Biochemist: The target is a phage gp6-like head-tail connector protein from Bacillota: MIVSLAEAKEWLTVDYDDKDNDIQLLCDSAEAYLFNATGITFDNTNPLAKLYCRVLITDWFDNNGLMTDKVSEKARFSLQSIMLQLQYSYTVDTTTTTGV

The starting nanobody, numbered sequentially along its chain, is: EVQLQASGGGLVQAGGSLRLSCAASGSDFSIIFMAWYRQSPGKERELVAKSNSRRSAYADSVKGRFTISNDAAKNTVDLQMNSLKPEDTAVYYCNAIASLTSLPYGPPRNVWGQGTQVTVSS

Predicted complex (target, then binder):
């Protein structure tokens, strides 16, 4: 798990519970995307992975799929930059687990 | 590239039911989540329901009446609409967020299907 429900609700400034399923769905989806794009399973100790998820979750939650066929240009630039850093700085997952 | 095909619309009496279906096809993609949106004339497109392999979320106006279900193996999402009301009349659109599985990977792709008309008579 990269992002908890509580963290996402704080980022989105949501203090009620009736969107919990939607927000958790977006958290799951952002993690799935990062795995699809990198082949890496990140956790909650990677601040770049959290930032990537925050950008995606916020874009999906605020725009509800209605803005464009693509993320906003500002978000797209940030996401591309963060992705490059994640791919080159990945060492945490291999040093903190008993597997491979 | 990813394509969406929606089906299942029509005319129904208030209180009735319809089932919409949407299938994703193409090559070199993975579905992150799928959704149904709707749009009435003169209004903005609004979310009805979204689902991934683990969770579903609904607009308040359809909770308890509509059920979204997906089949990740078939890349399909269905919307079972029960207890339909005249205000549910709209064009319904299938939506998917997909990641390409070939390099270079970009941001998630936002894919839309053709609309299907649902009309609920009073």

Structural biologist: All the structures and binding changes here are computational predictions rather than experimental observations.

Biochemist: What does Ile32Thr do in the binder's CDR1?

Structural biologist: It is predicted to bind far worse. Ile32 rests against the target's Ser29, Ala32 and Tyr33, and with threonine the binder cannot be placed reliably. A smaller, more polar side chain probably covers this helical surface poorly. The starting nanobody remains the parent sequence.

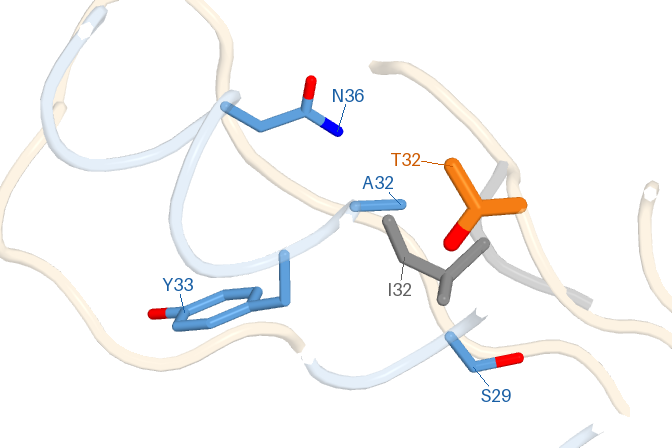
Ile32Thr, with the old side chain in gray, the new one in orange, and target Ser29, Ala32, Tyr33 and Asn36 in blue. These views use one predicted model apiece and draw its polar contacts as dashes; the text goes by what most predictions agree on, which may be fewer bonds.

Biochemist: What about Tyr105Gly + Pro107Trp in CDR3?

Structural biologist: The pair is predicted to boost binding. Pro107 meets the target's Val71, whereas tryptophan spreads across Tyr52, Val55, Leu56, Asp59, Met67 and Leu79. Position 105 trades contact with target Ala37 for a backbone hydrogen bond to Tyr33. Elsewhere, binder Asn52 and Pro104 gain hydrogen bonds to target Leu25 and Gln87, while binder Ser99 loses its bond to Asn36. Covering a largely hydrophobic patch plausibly helps, though neither substitution can take the credit alone. Both enter the parent sequence.

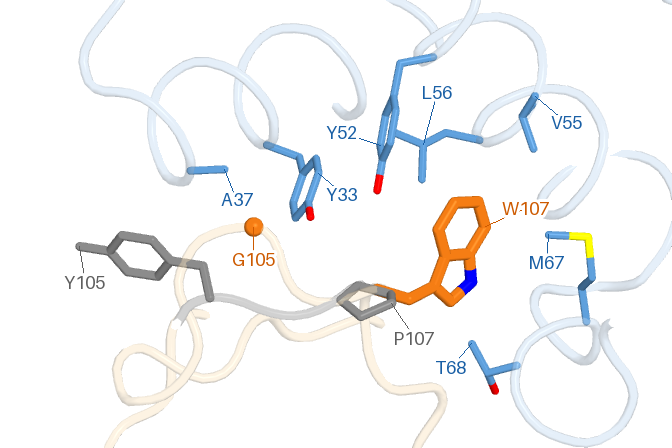
Tyr105Gly + Pro107Trp with target Tyr33, Ala37, Tyr52, Val55, Leu56 and Met67.

Biochemist: How does Phe33Tyr + Trp107Pro compare?

Structural biologist: This design is predicted to bind worse. The binder's new CDR1 tyrosine keeps phenylalanine's contacts with target Leu25, Leu26, Ser29 and Trp60. Proline gives up tryptophan's broad patch for contact with target Arg76 and a backbone hydrogen bond to target Tyr33, and binder Pro104 and Gly105 lose their hydrogen bonds. That suggests CDR3 is responsible, but the substitutions are not separated.

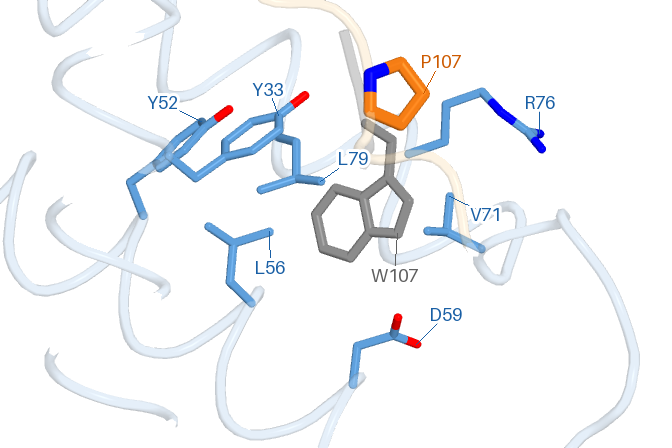
Trp107Pro with target Tyr33, Tyr52, Leu56, Asp59, Arg76 and Leu79.

Biochemist: And Arg54Glu in CDR2?

Structural biologist: It is expected to reduce affinity. Arg54 forms a salt bridge with the target's Asp28. Glutamate puts a negative charge beside that carboxylate, presumably turning attraction into repulsion. Binder Pro104 also loses its hydrogen bond to target Gln87. Arginine stays.

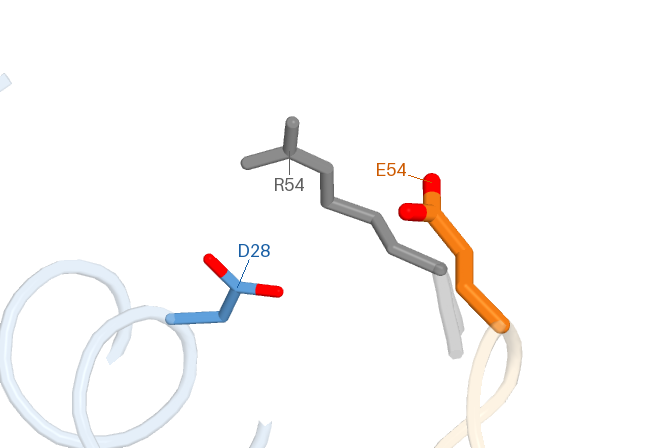
Arg54Glu beside target Asp28.

Biochemist: What happens with Lys50Phe + Trp107Phe?

Structural biologist: The predicted effect is strongly negative, and no dependable binding arrangement emerges. In CDR2, Lys50 pairs with the target's Asp22 and lies against Leu25. Phenylalanine cannot supply that charge, and at 107 it offers a smaller ring system than tryptophan. Either loss could matter.

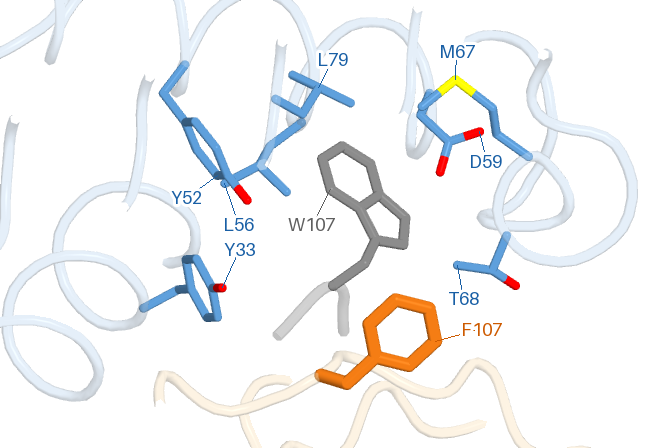
Trp107Phe overlaid on the parent's pose, with target Tyr52, Leu56, Asp59, Met67 and Leu79.

Biochemist: How does Arg55Asp + Gly105Leu fare?

Structural biologist: It is predicted to diminish binding sharply, leaving the binder's placement uncertain. Arg55 runs along the target's Gln24 and Leu25 and forms a salt bridge with Asp28, which aspartate would likely repel. Leucine may also disturb the loop where Gly105's backbone bonds to target Tyr33. Neither is kept.

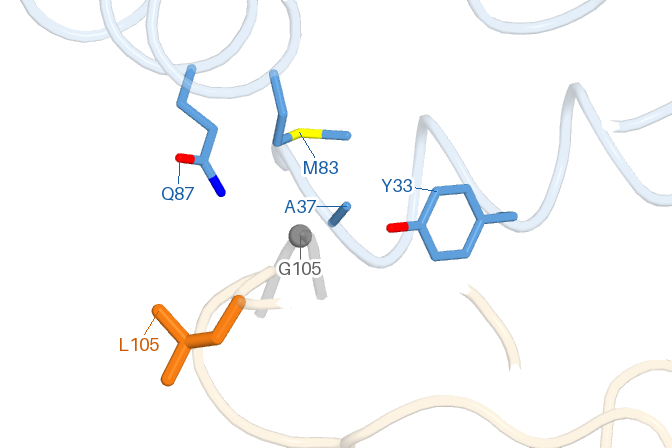
Gly105Leu overlaid on the parent's pose, with target Tyr33, Ala37, Met83 and Gln87.

Biochemist: What about Ser30Asp in CDR1?

Structural biologist: This substitution is predicted to be beneficial. Both serine and aspartate only graze the target's Asn36, so the local contacts do not explain it. Farther away, binder Tyr37 shifts its hydrogen bond from target Asn64 to the backbone of Asn63, and binder Asn95 and Asn110 gain bonds to Asn63 too. Asp30 joins Gly105 and Trp107 in the parent sequence.

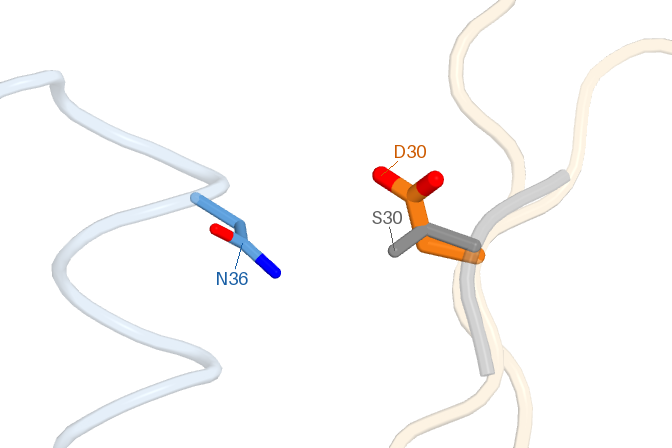
Ser30Asp beside target Asn36.

Biochemist: What does Gly105Trp do?

Structural biologist: It is expected to reduce affinity greatly. Tryptophan reaches the target's Met83, but the backbone hydrogen bond to Tyr33 disappears, and binder Arg54 no longer packs against target Asp28. Glycine's small size and conformational freedom may be what lets this loop settle against the helix.

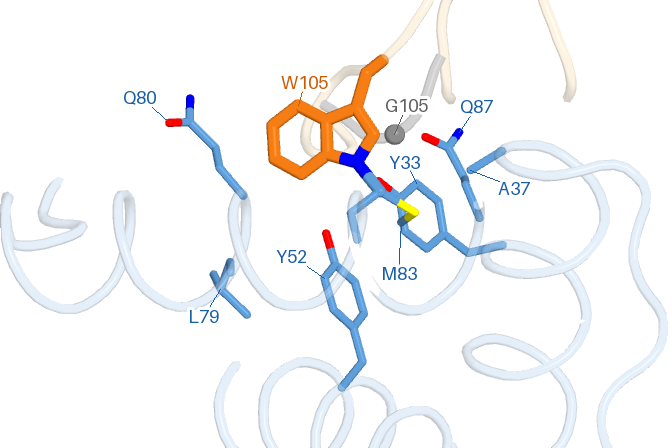
Gly105Trp with target Tyr33, Ala37, Leu79, Met83 and Gln87.

Biochemist: And Lys50Asp + Ser51Val in CDR2?

Structural biologist: The design is predicted to bind much worse, with no trustworthy pose. Aspartate replaces the positive partner of target Asp22 with a like charge, while Ser51 only brushes target Leu25 to begin with. Losing the salt bridge would fit both this design and the one containing Lys50Phe, although neither isolates position 50.

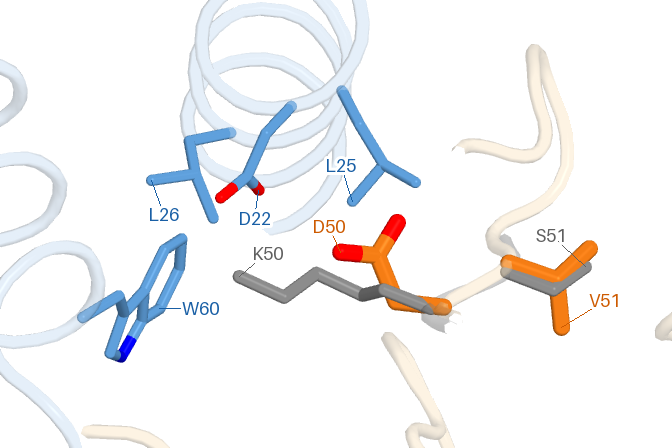
Lys50Asp + Ser51Val overlaid on the parent's pose, with target Asp22, Leu25, Leu26 and Trp60.

Biochemist: What is the effect of Ile97Glu in CDR3?

Structural biologist: It is predicted to be highly deleterious. Ile97 sits against the target's Trp60, and the glutamate design finds no convincing fit. Pressing a carboxylate against that aromatic surface would probably strip away its water without adequate compensation.

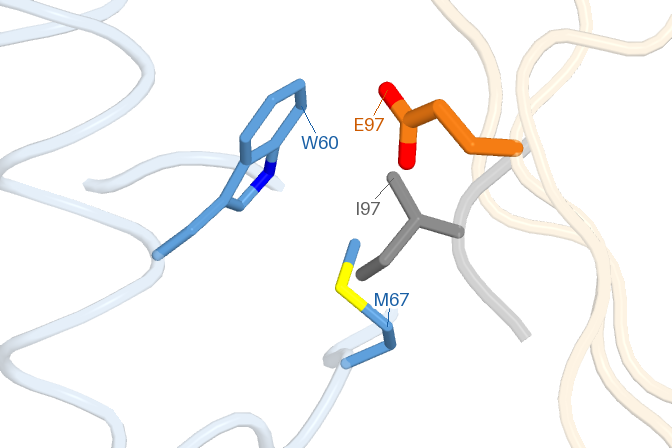
Ile97Glu with target Trp60 and Met67.

Biochemist: And Ile97Gly at the same position?

Structural biologist: That is also predicted to bind far worse, again without a settled pose. Glycine adds no charge and removes the side chain touching target Trp60. Together, the two designs suggest that the hydrophobic contact itself matters, and isoleucine stays.

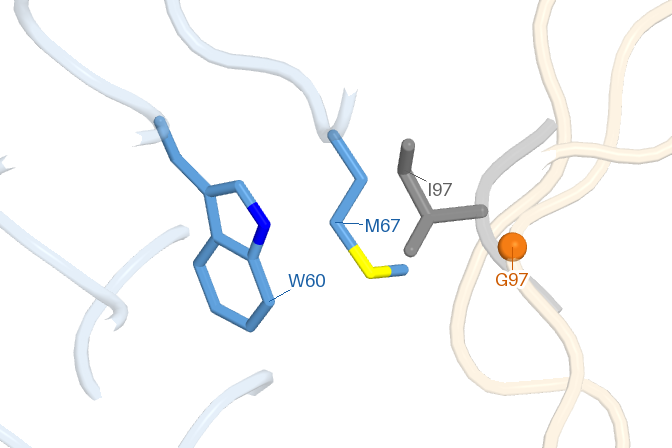
Ile97Gly with target Trp60 and Met67.

Biochemist: How about Asn52Lys in CDR2?

Structural biologist: The predicted effect is large and negative. Asn52 nestles against the target's Leu25, hydrogen bonding to its backbone and to Ser29. Lysine's contacts cannot be assigned reliably, but it is probably too long to reproduce those bonds, even with the acidic target residue Asp28 nearby.

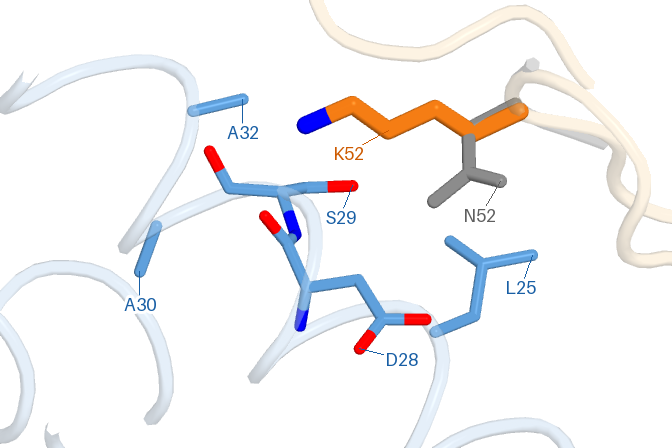
Asn52Lys overlaid on the parent's pose, with target Leu25, Asp28, Ser29 and Ala32.

Biochemist: What comes of Asn95Arg + Asn110Leu in CDR3?

Structural biologist: Together they are predicted to diminish binding severely, and the complex is poorly defined. Both asparagines hydrogen bond to the target's Asn63. Leucine's side chain cannot do so, and arginine may be too long for the site. Their individual costs are unknown.

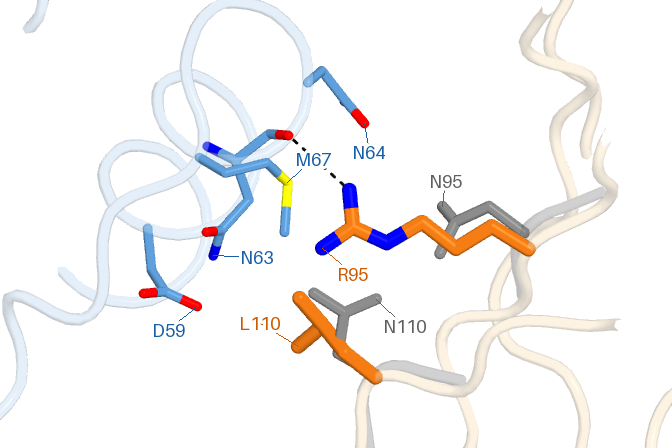
Asn95Arg + Asn110Leu with target Asp59, Asn63, Asn64 and Met67.

Biochemist: And Asn52Met + Asn110Thr?

Structural biologist: This pair is expected to reduce affinity markedly, with no clear binding geometry. Methionine lacks the amide that links Asn52 to target Leu25 and Ser29. Threonine is polar but may fall short of target Asn63. The result is consistent with a need for asparagine at 52, though position 110 could contribute.

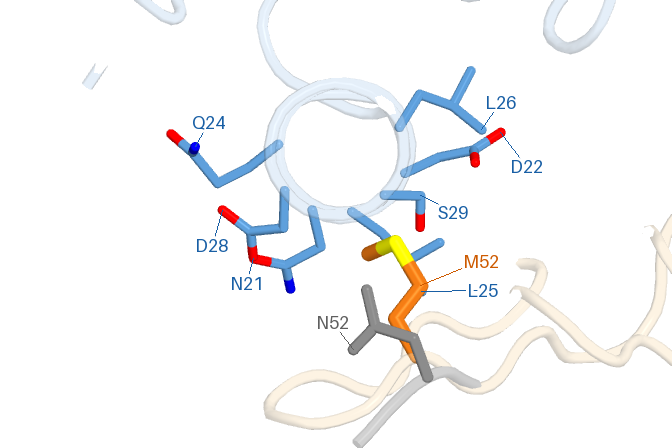
Asn52Met overlaid on the parent's pose, with target Gln24, Leu25, Asp28 and Ser29.

Biochemist: What does Arg55Lys + Pro104Gly give?

Structural biologist: A design predicted to bind much worse, whose pose is unresolved. Lysine keeps the charge but may not match arginine's geometry against target Gln24, Leu25 and Asp28. Pro104 only skims target Ala37 and Gln87, yet exchanging its rigid ring for glycine could loosen CDR3. The contacts do not settle which matters.

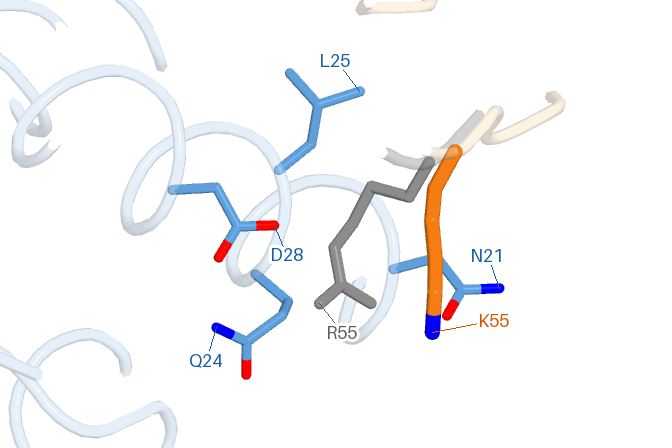
Arg55Lys overlaid on the parent's pose, with target Asn21, Gln24, Leu25 and Asp28.

Biochemist: How does Trp107Leu fare?

Structural biologist: It is predicted to be deleterious. In the parent sequence, tryptophan covers the target's Tyr52, Val55, Leu56, Asp59, Val71 and Leu79. Leucine retains only Leu79 of these, adding Arg76, Gln80 and a backbone hydrogen bond to target Tyr33. Binder Tyr37 and Asn95 also lose hydrogen bonds to target Asn63, with Tyr37 turning to Asn64. This single substitution suggests that the patch favors a broad ring over a smaller hydrophobic group.

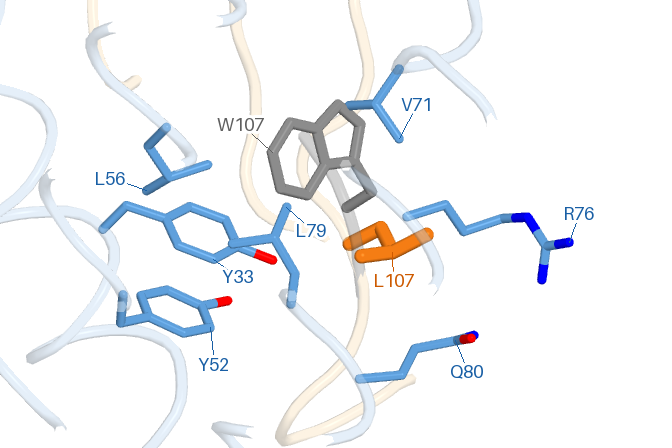
Trp107Leu with target Tyr33, Tyr52, Leu56, Arg76, Leu79 and Gln80.

Biochemist: What about Arg55Tyr + Ser56Val in CDR2?

Structural biologist: The predicted effect is strongly negative, and the binder has no reliable placement. Tyrosine cannot form Arg55's salt bridge to target Asp28, while Ser56 makes only glancing contact with target Asn21 and Leu25. Every design replacing Arg55 fares badly, which points to arginine, but each carries a second substitution.

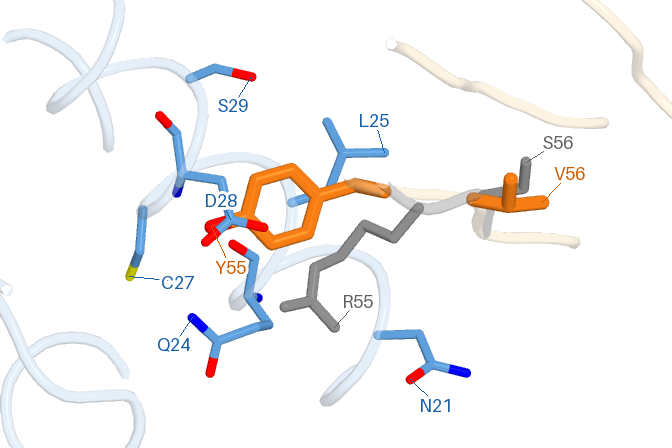
Arg55Tyr + Ser56Val overlaid on the parent's pose, with target Asn21, Gln24, Leu25 and Asp28.

Biochemist: Which design is best overall?

Structural biologist: Ser30Asp + Tyr105Gly + Pro107Trp is predicted to bind far better than the starting nanobody, with a confidently modelled interface. Its sequence is: EVQLQASGGGLVQAGGSLRLSCAASGSDFDIIFMAWYRQSPGKERELVAKSNSRRSAYADSVKGRFTISNDAAKNTVDLQMNSLKPEDTAVYYCNAIASLTSLPGGWPRNVWGQGTQVTVSS

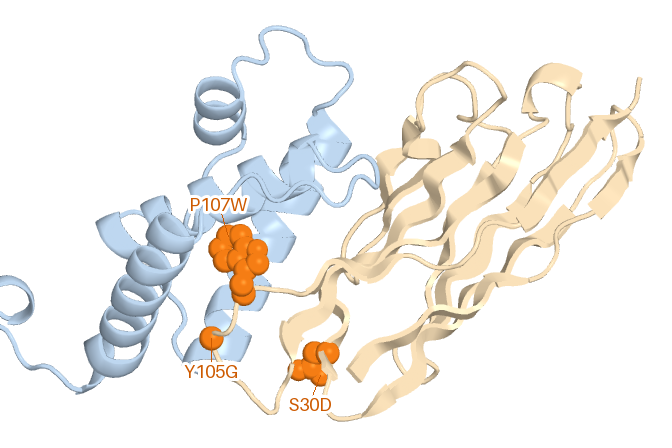
The whole complex, with the target in pale blue, the binder in pale orange, and Ser30Asp + Tyr105Gly + Pro107Trp as orange spheres.

Biochemist: So what does this target want from a binder?

Structural biologist: The predictions favor hydrophobic coverage of its helices: tryptophan at binder position 107 over target Tyr52, Val55, Leu56 and Leu79, isoleucine at 97 against target Trp60, and isoleucine at 32 against target Ser29 and Tyr33. Binder Phe33 and Pro108 extend that surface, and glycine suits 105, where the backbone bonds to target Tyr33.

They also favor binder Lys50 opposite target Asp22, and Arg54 and Arg55 opposite Asp28. Short amides suit the hydrogen bonding sites, with binder Asn52 at target Leu25 and Ser29, and binder Asn95 and Asn110 at target Asn63. The evidence for 50, 55, 95 and 110 comes only from paired substitutions, and Asp30 is favored for unclear reasons. The predictions argue against acidic residues facing the target's aspartates, bulk at 105, long side chains at 52, and smaller or more polar replacements at 32, 97 and 107.